# Minibinder design against an Acetobacterium metallohydrolase

The target is a D-Ala-D-Ala carboxypeptidase family metallohydrolase from Acetobacterium.

Target sequence: MGPLTENRLFREQLSVISMDGDGATPHFTKGKFACDCQGAYCDGFPGAMDLWLMLKLEALRNALDSLVIITSGLRCEIRNGEVGGIPRSKHRIGQAADLYAPGIDIERVASIAESLGLTTILYQEQGFVHCEV

Starting binder: NKVLEFAKKHPQKFIKLAAGMIKAGLLMSKELSEKNKKKLKKLAKKHGISYEFLVEFWKLMQF

A model of the two together, with the target as the first chain:
Amino acid sequence: MGPLTENRLFREQLSVISMDGDGATPHFTKGKFACDCQGAYCDGFPGAMDLWLMLKLEALRNALDSLVIITSGLRCEIRNGEVGGIPRSKHRIGQAADLYAPGIDIERVASIAESLGLTTILYQEQGFVHCEV
Amino acid sequence: NKVLEFAKKHPQKFIKLAAGMIKAGLLMSKELSEKNKKKLKKLAKKHGISYEFLVEFWKLMQF
């Protein structure tokens, strides 16, 4: 296996490492990503946030040098259905987050997120960016 | 892989190191310039780890 394949395997294994403690980065605590079913269907944490997503969101926050608001992180199965998410939504496995930055156009937020290796979908009417790994 | 073993044994230290590299702009840069070497040496000293280990860490963590 070549160096690029070894790096891919490293990153895949890193993504599944369970983090002890709250799993937080400097700007993003675990609680900011809780499922917003408000206790209706789960305890808020039907899964864990992916480490690579969290690190790239931290990098996005630093690059924007401005507050980033998480509007949706983890989703339990029922909540995902309620909001129209596809059955295999990456929100269900902690590999997606919806966000915006007050005072910064969502197109610019998405552009910077893409430069960090995030895949984005713009929701112009709702005013947020879906980011995923 | 020594970096992966470190991350498994010390997840909070791993996150602090990764966040430090993010704050320094190191994970957006692919060049081991003299500027980036200086940043990595400073970060390694701050966290009490070898520069050589942190360079391997940095190479694997590139975005």

Nothing here comes from an assay: all structures and effects on binding are a model's predictions.

## The ends of the binder chain

The first design combines Lys59Phe and Phe63Met, and is predicted to be very harmful relative to the starting binder. The original Phe63 lies against target Trp52, Leu55, Lys56, Ala59 and Leu116, whereas methionine only grazes target Pro3, Leu4, Asn7, Arg11 and Lys56. In helix 4, binder Lys59 brushes target Asn7, and its replacement finds no lasting partner. Binder Ile22, Met28 and Met61 also lose contacts, although binder Phe14 gains target Leu55. Losing the terminal aromatic ring is a likely cause, but the mutations are not tested separately. The starting binder remains the parent sequence, the one on which new mutations are made.

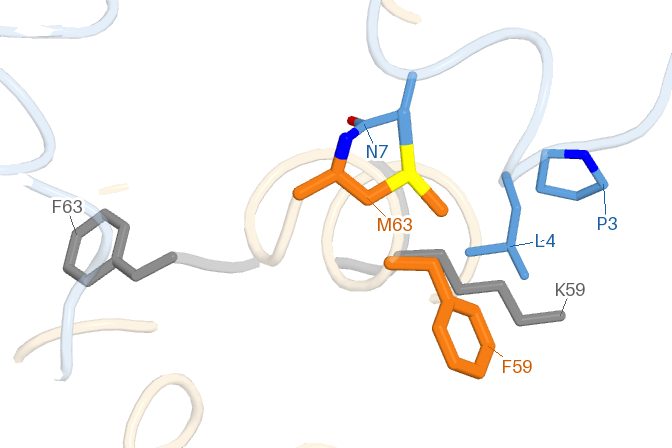
Phe63Met and Lys59Phe near target Pro3, Leu4 and Asn7, with the old binder laid onto the new pose, old side chains in gray, new ones in orange and target residues in blue. Throughout, dashed lines are the polar contacts of just the one model drawn; the text follows the consensus of the predictions, so the two can differ.

Leu4Lys, in helix 1, is predicted to be very harmful. The leucine rests against target Phe10 and Gln13, and with lysine there the model cannot place the binder reliably. A charged side chain is probably a poor substitute for a nonpolar one beside the target's aromatic ring. Leucine stays.

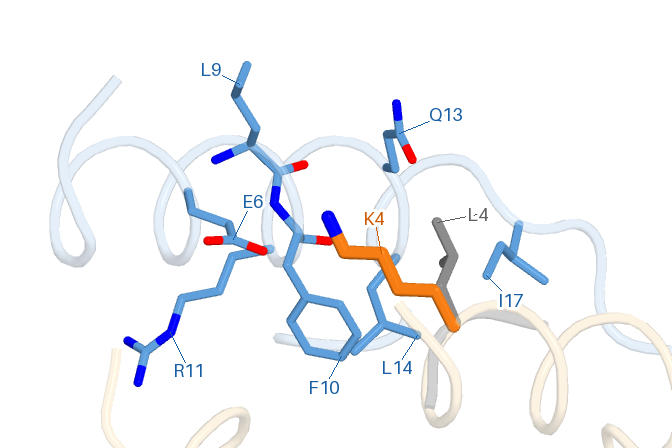
Leu4Lys laid onto the parent's pose, with target residues including Phe10, Gln13, Leu14 and Ile17.

Pairing Asn1Glu with Phe63Ile gives a strongly harmful prediction. In the parent sequence, Asn1 only skims target Glu6 and Phe10, while Phe63 covers the patch around target Leu55 and Leu116. The variant has no dependable placement. Isoleucine may be too small to replace the ring, and the new glutamate may repel target Glu6. Neither mutation is kept.

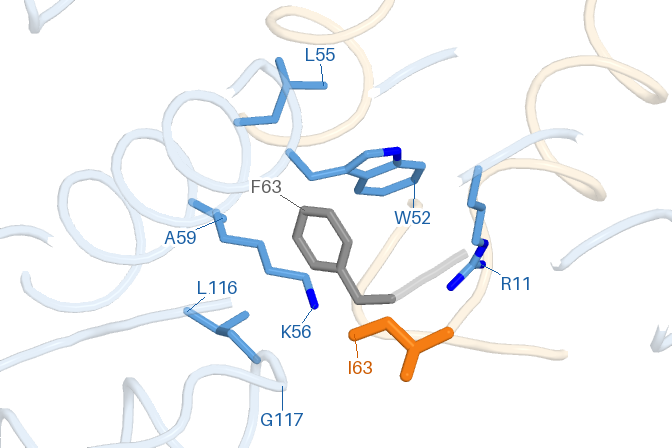
Phe63Ile laid onto the parent's pose, near target Trp52, Leu55, Lys56, Ala59 and Leu116.

## In and around helices 2 and 4

Gln12Ser, in helix 2, is predicted to be harmless, with essentially no change. The glutamine has only glancing contact with target Asp20 and Asp22, whereas serine forms a hydrogen bond to Asp22. Such a bond may earn little because water can satisfy the same groups. The parent sequence keeps Gln12.

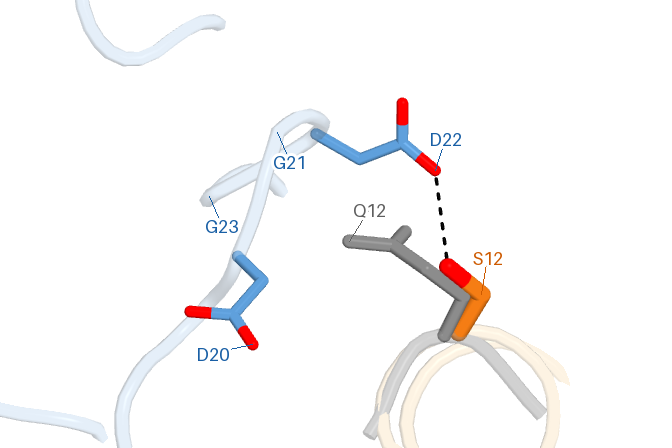
Gln12Ser beside target Asp20, Gly21, Asp22 and Gly23.

Further along that helix, Ile22Gln is predicted to do great harm. Isoleucine nestles against target Leu55, Glu58 and Ala59, and the glutamine variant cannot be positioned with confidence. An amide among these side chains would probably shed water without gaining good hydrogen bonds in return. The mutation is dropped.

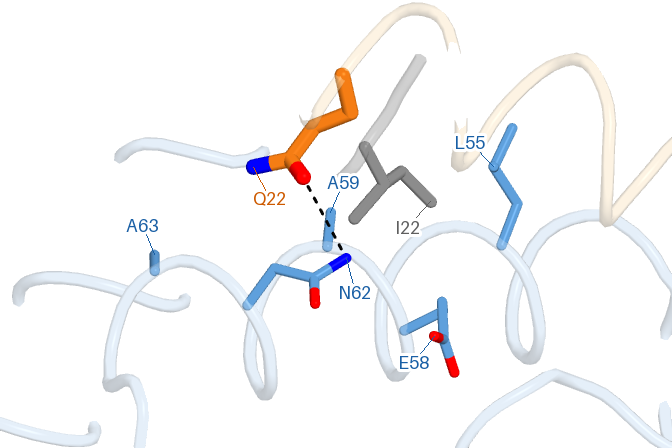
Ile22Gln with target Leu55, Glu58, Ala59, Asn62 and Ala63.

Together, Lys23Val and Lys59Arg are predicted to be harmful. Binder Lys23 has no stable partner, whereas valine reaches target Ala59. Arginine replaces a faint contact with target Asn7 by a backbone hydrogen bond to it and a salt bridge to target Glu6. Other contacts rearrange: binder Ile15 and Lys16 gain partners, binder Ala19 trades target Pro26 for Glu58, and binder Ile22 and Met28 lose target Glu58 and Leu116, respectively. The disturbed packing may outweigh the additions, and the pair is not kept.

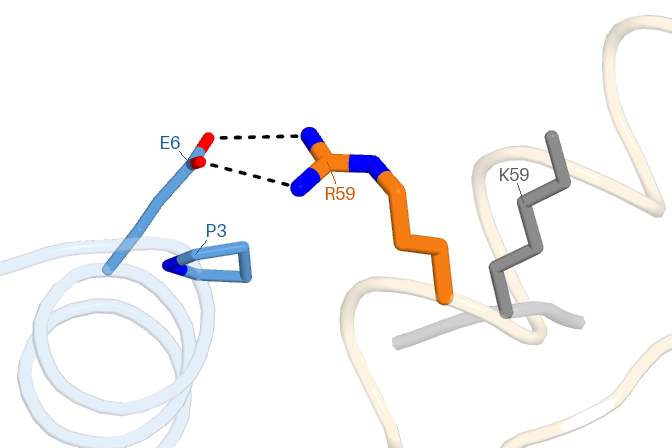
Lys59Arg with target Pro3 and Glu6.

For Lys23Glu, the predicted effect is harmless but no better than neutral. Glutamate just reaches target Asn62, where lysine makes no lasting contact. Tolerance of a charge reversal suggests that charge matters little at this position. The parent sequence is unchanged.

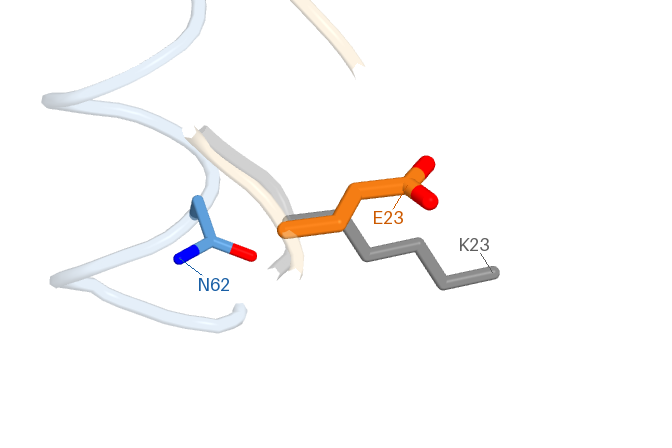
Lys23Glu beside target Asn62.

Leu60Ala, in helix 4, is predicted to be helpful. Leucine contacts target Asn7 and Phe10, and alanine retains only Phe10. The lost contact does not itself explain the gain, though a small side chain that favors helices might let this end of the binder settle more comfortably. This design becomes the parent sequence.

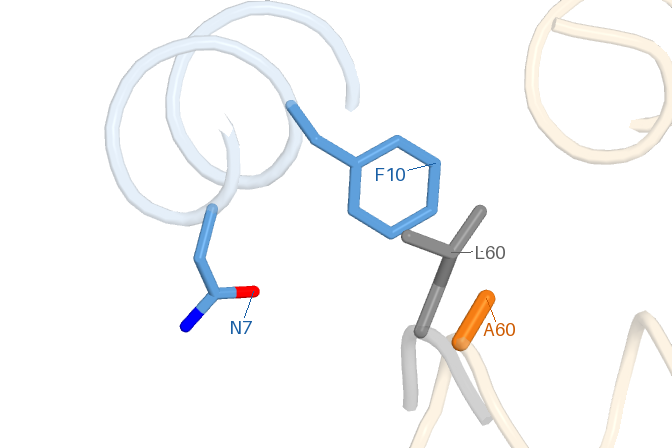
Leu60Ala with target Asn7 and Phe10.

Adding Ala24Asn in helix 2 and Ile49Lys in a loop is predicted to be very helpful. Neither position makes a persistent contact with the target before or after, so the contacts offer no explanation. Both mutations add polarity and might suit the binder's own surface or fold, but neither can be credited alone. Both join Leu60Ala in the parent sequence.

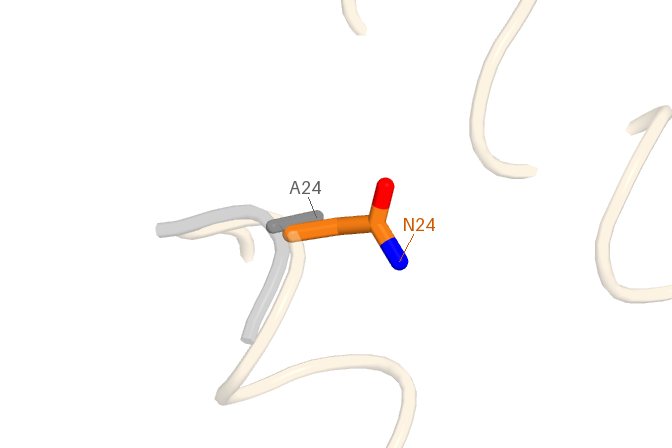
Ala24Asn, with no target residue close enough to be drawn.

## The nonpolar contact face

A design with Phe14Met and Ala18Gly is predicted to be very harmful. Binder Phe14 spans target Leu14, Ser18 and Leu51, of which methionine keeps only Leu51. Binder Ala18 sits against target Leu55, which glycine hardly reaches. The binder shifts and gains some contacts elsewhere, but its Leu4 loses target Gln13, its Ile22 loses target Leu55, and its Gln62 loses a backbone hydrogen bond to target Arg11. Reduced nonpolar packing and glycine's tendency to loosen helices could both contribute. The pair is discarded.

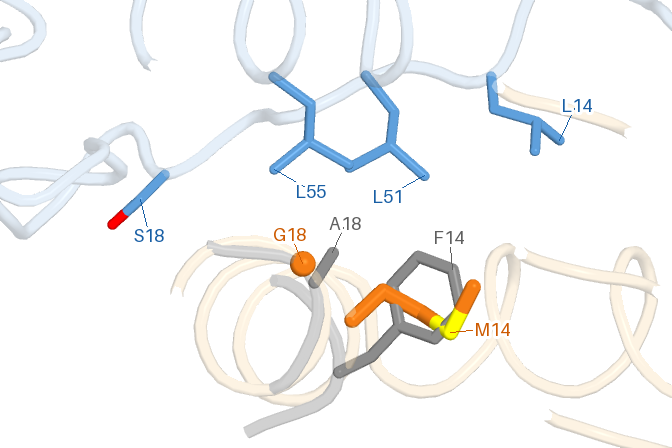
Phe14Met and Ala18Gly with target Leu14, Ser18, Leu51 and Leu55.

In helix 1, Ala7Thr comes out as strongly harmful in the prediction. Alanine lightly touches target Leu14, Ile17 and Ser18, and threonine leaves the binder's placement uncertain. There may be too little room for a branched side chain, and threonine is also less suited to a helix. Alanine stays.

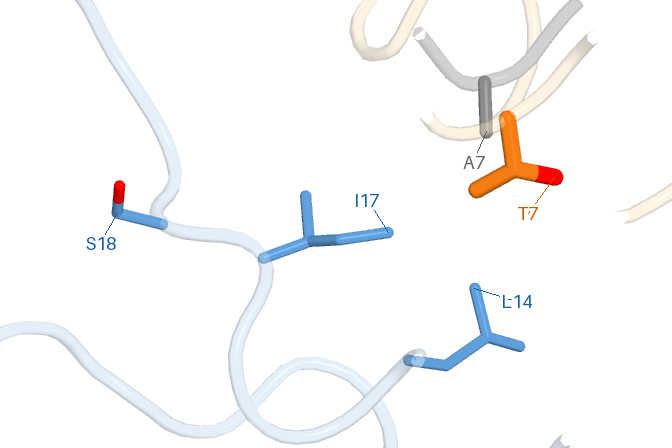
Ala7Thr with target Leu14, Ile17 and Ser18.

Phe63Tyr is predicted to be very harmful. In the current parent sequence, the ring lies against target Leu55, Lys56, Ala59 and Leu116. With tyrosine, the model finds no convincing arrangement of the complex. Since only a hydroxyl is added, the site appears sensitive to extra length or polarity, and an aromatic ring alone is not enough. Phenylalanine is retained.

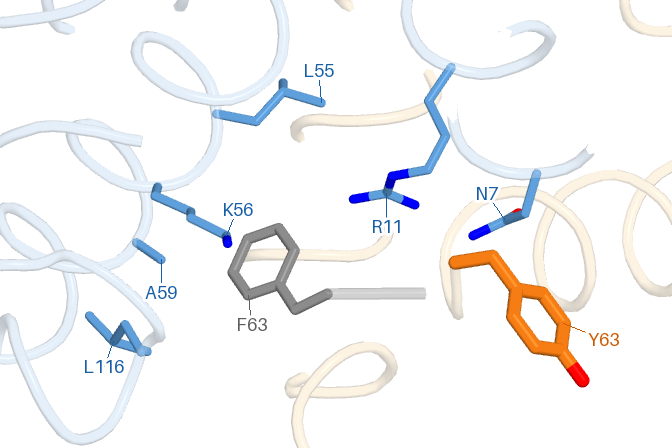
Phe63Tyr laid onto the parent's pose, near target Leu55, Lys56, Ala59 and Leu116.

Combining Leu4Phe and Ile22Val is predicted to be highly harmful. Binder Leu4 now contacts target Phe10, Gln13, Leu14 and Ile17, while binder Ile22 still meets target Leu55, Glu58 and Ala59. The variant's position is too uncertain to assign contacts. Phenylalanine may crowd the first site, or valine may underfill the second. Neither is carried forward.

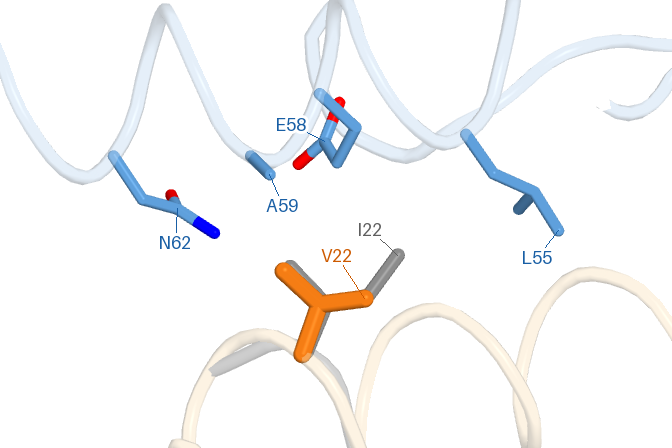
Ile22Val laid onto the parent's pose, with target Leu55, Glu58, Ala59 and Asn62.

At the same positions, Leu4Ile with Ile22Phe is predicted to be very harmful. The parent's contacts around target Phe10 and Leu55 again give way to an unreliable placement. Both paired designs keep these positions nonpolar, which suggests that shape matters at one site or both. The parent sequence keeps Leu4 and Ile22.

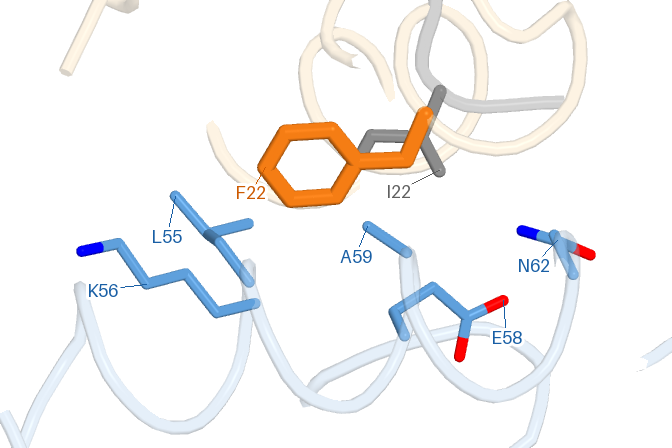
Ile22Phe with target Leu55, Lys56, Glu58, Ala59 and Asn62.

## Helix 3 and the loops

Asn36His, in helix 3, is predicted to be harmless, leaving the design about level with the parent sequence. Neither side chain engages the target. Binder Leu4 loses its contact with target Phe10 at no evident cost. The mutation is not adopted.

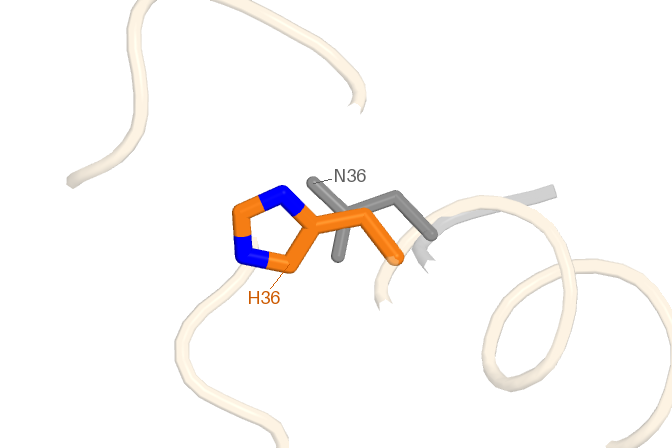
Asn36His, with no target residue near enough to be shown.

The loop mutations Met28Val and Gln62Glu are jointly predicted to be very harmful. Methionine grazes target Leu116, whereas the shorter valine has no stable contact, and binder Phe63 loses Leu116 as well. Binder position 62 keeps its backbone hydrogen bond to target Arg11, with no salt bridge appearing despite the new negative charge. Poorer coverage of target Leu116 is a plausible cause, though the glutamate could also contribute. Both mutations are dropped.

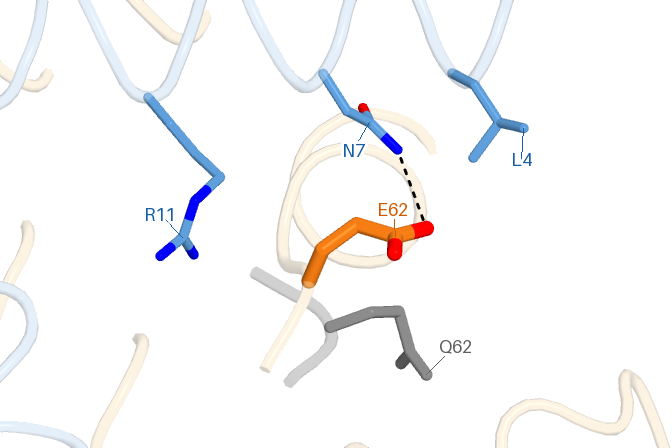
Gln62Glu with target Leu4, Asn7 and Arg11.

## The whole interface

The best design overall carries Ala24Asn, Ile49Lys and Leu60Ala. It is predicted to be far better than the starting binder, and its interface is modelled with confidence.

Final binder: NKVLEFAKKHPQKFIKLAAGMIKNGLLMSKELSEKNKKKLKKLAKKHGKSYEFLVEFWKAMQF

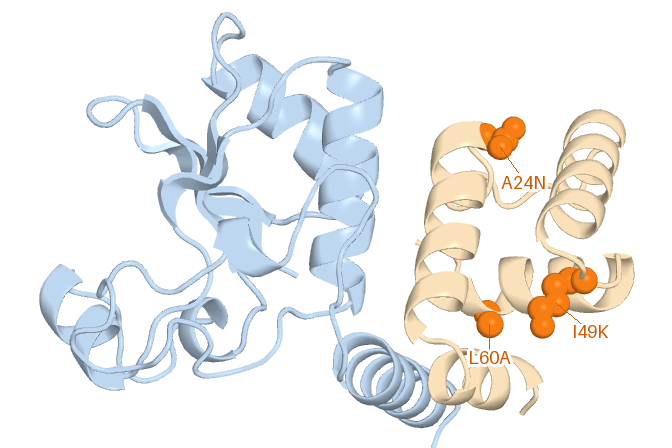
The final complex, with the target in pale blue, the binder in pale orange and the side chains from Ala24Asn, Ile49Lys and Leu60Ala as orange spheres.

The predictions favor a closely fitted, mostly nonpolar face against the target's helices. Binder Leu4 supplies an aliphatic side chain to target Phe10, Gln13, Leu14 and Ile17, and binder Ile22 does the same for target Leu55, Glu58 and Ala59. Binder Phe63 sets a plain aromatic ring against target Leu55, Lys56, Ala59 and Leu116. Binder Phe14 and Ala18, tested only together, cover target Leu14, Leu51 and Leu55. Binder Met61 adds contact with target Trp52, and binder Gln62 a backbone hydrogen bond to target Arg11.

Small alanines are favored at binder positions 7 and 60, as is the polar pair Asn24 and Lys49 outside the contact surface. The predictions argue against charge or polarity at binder positions 4 and 22, a hydroxyl on the ring at 63, and assuming that one nonpolar side chain can stand in for another. Designs that add hydrogen bonds or a salt bridge around this face show no predicted gain, so preserving its fit comes first.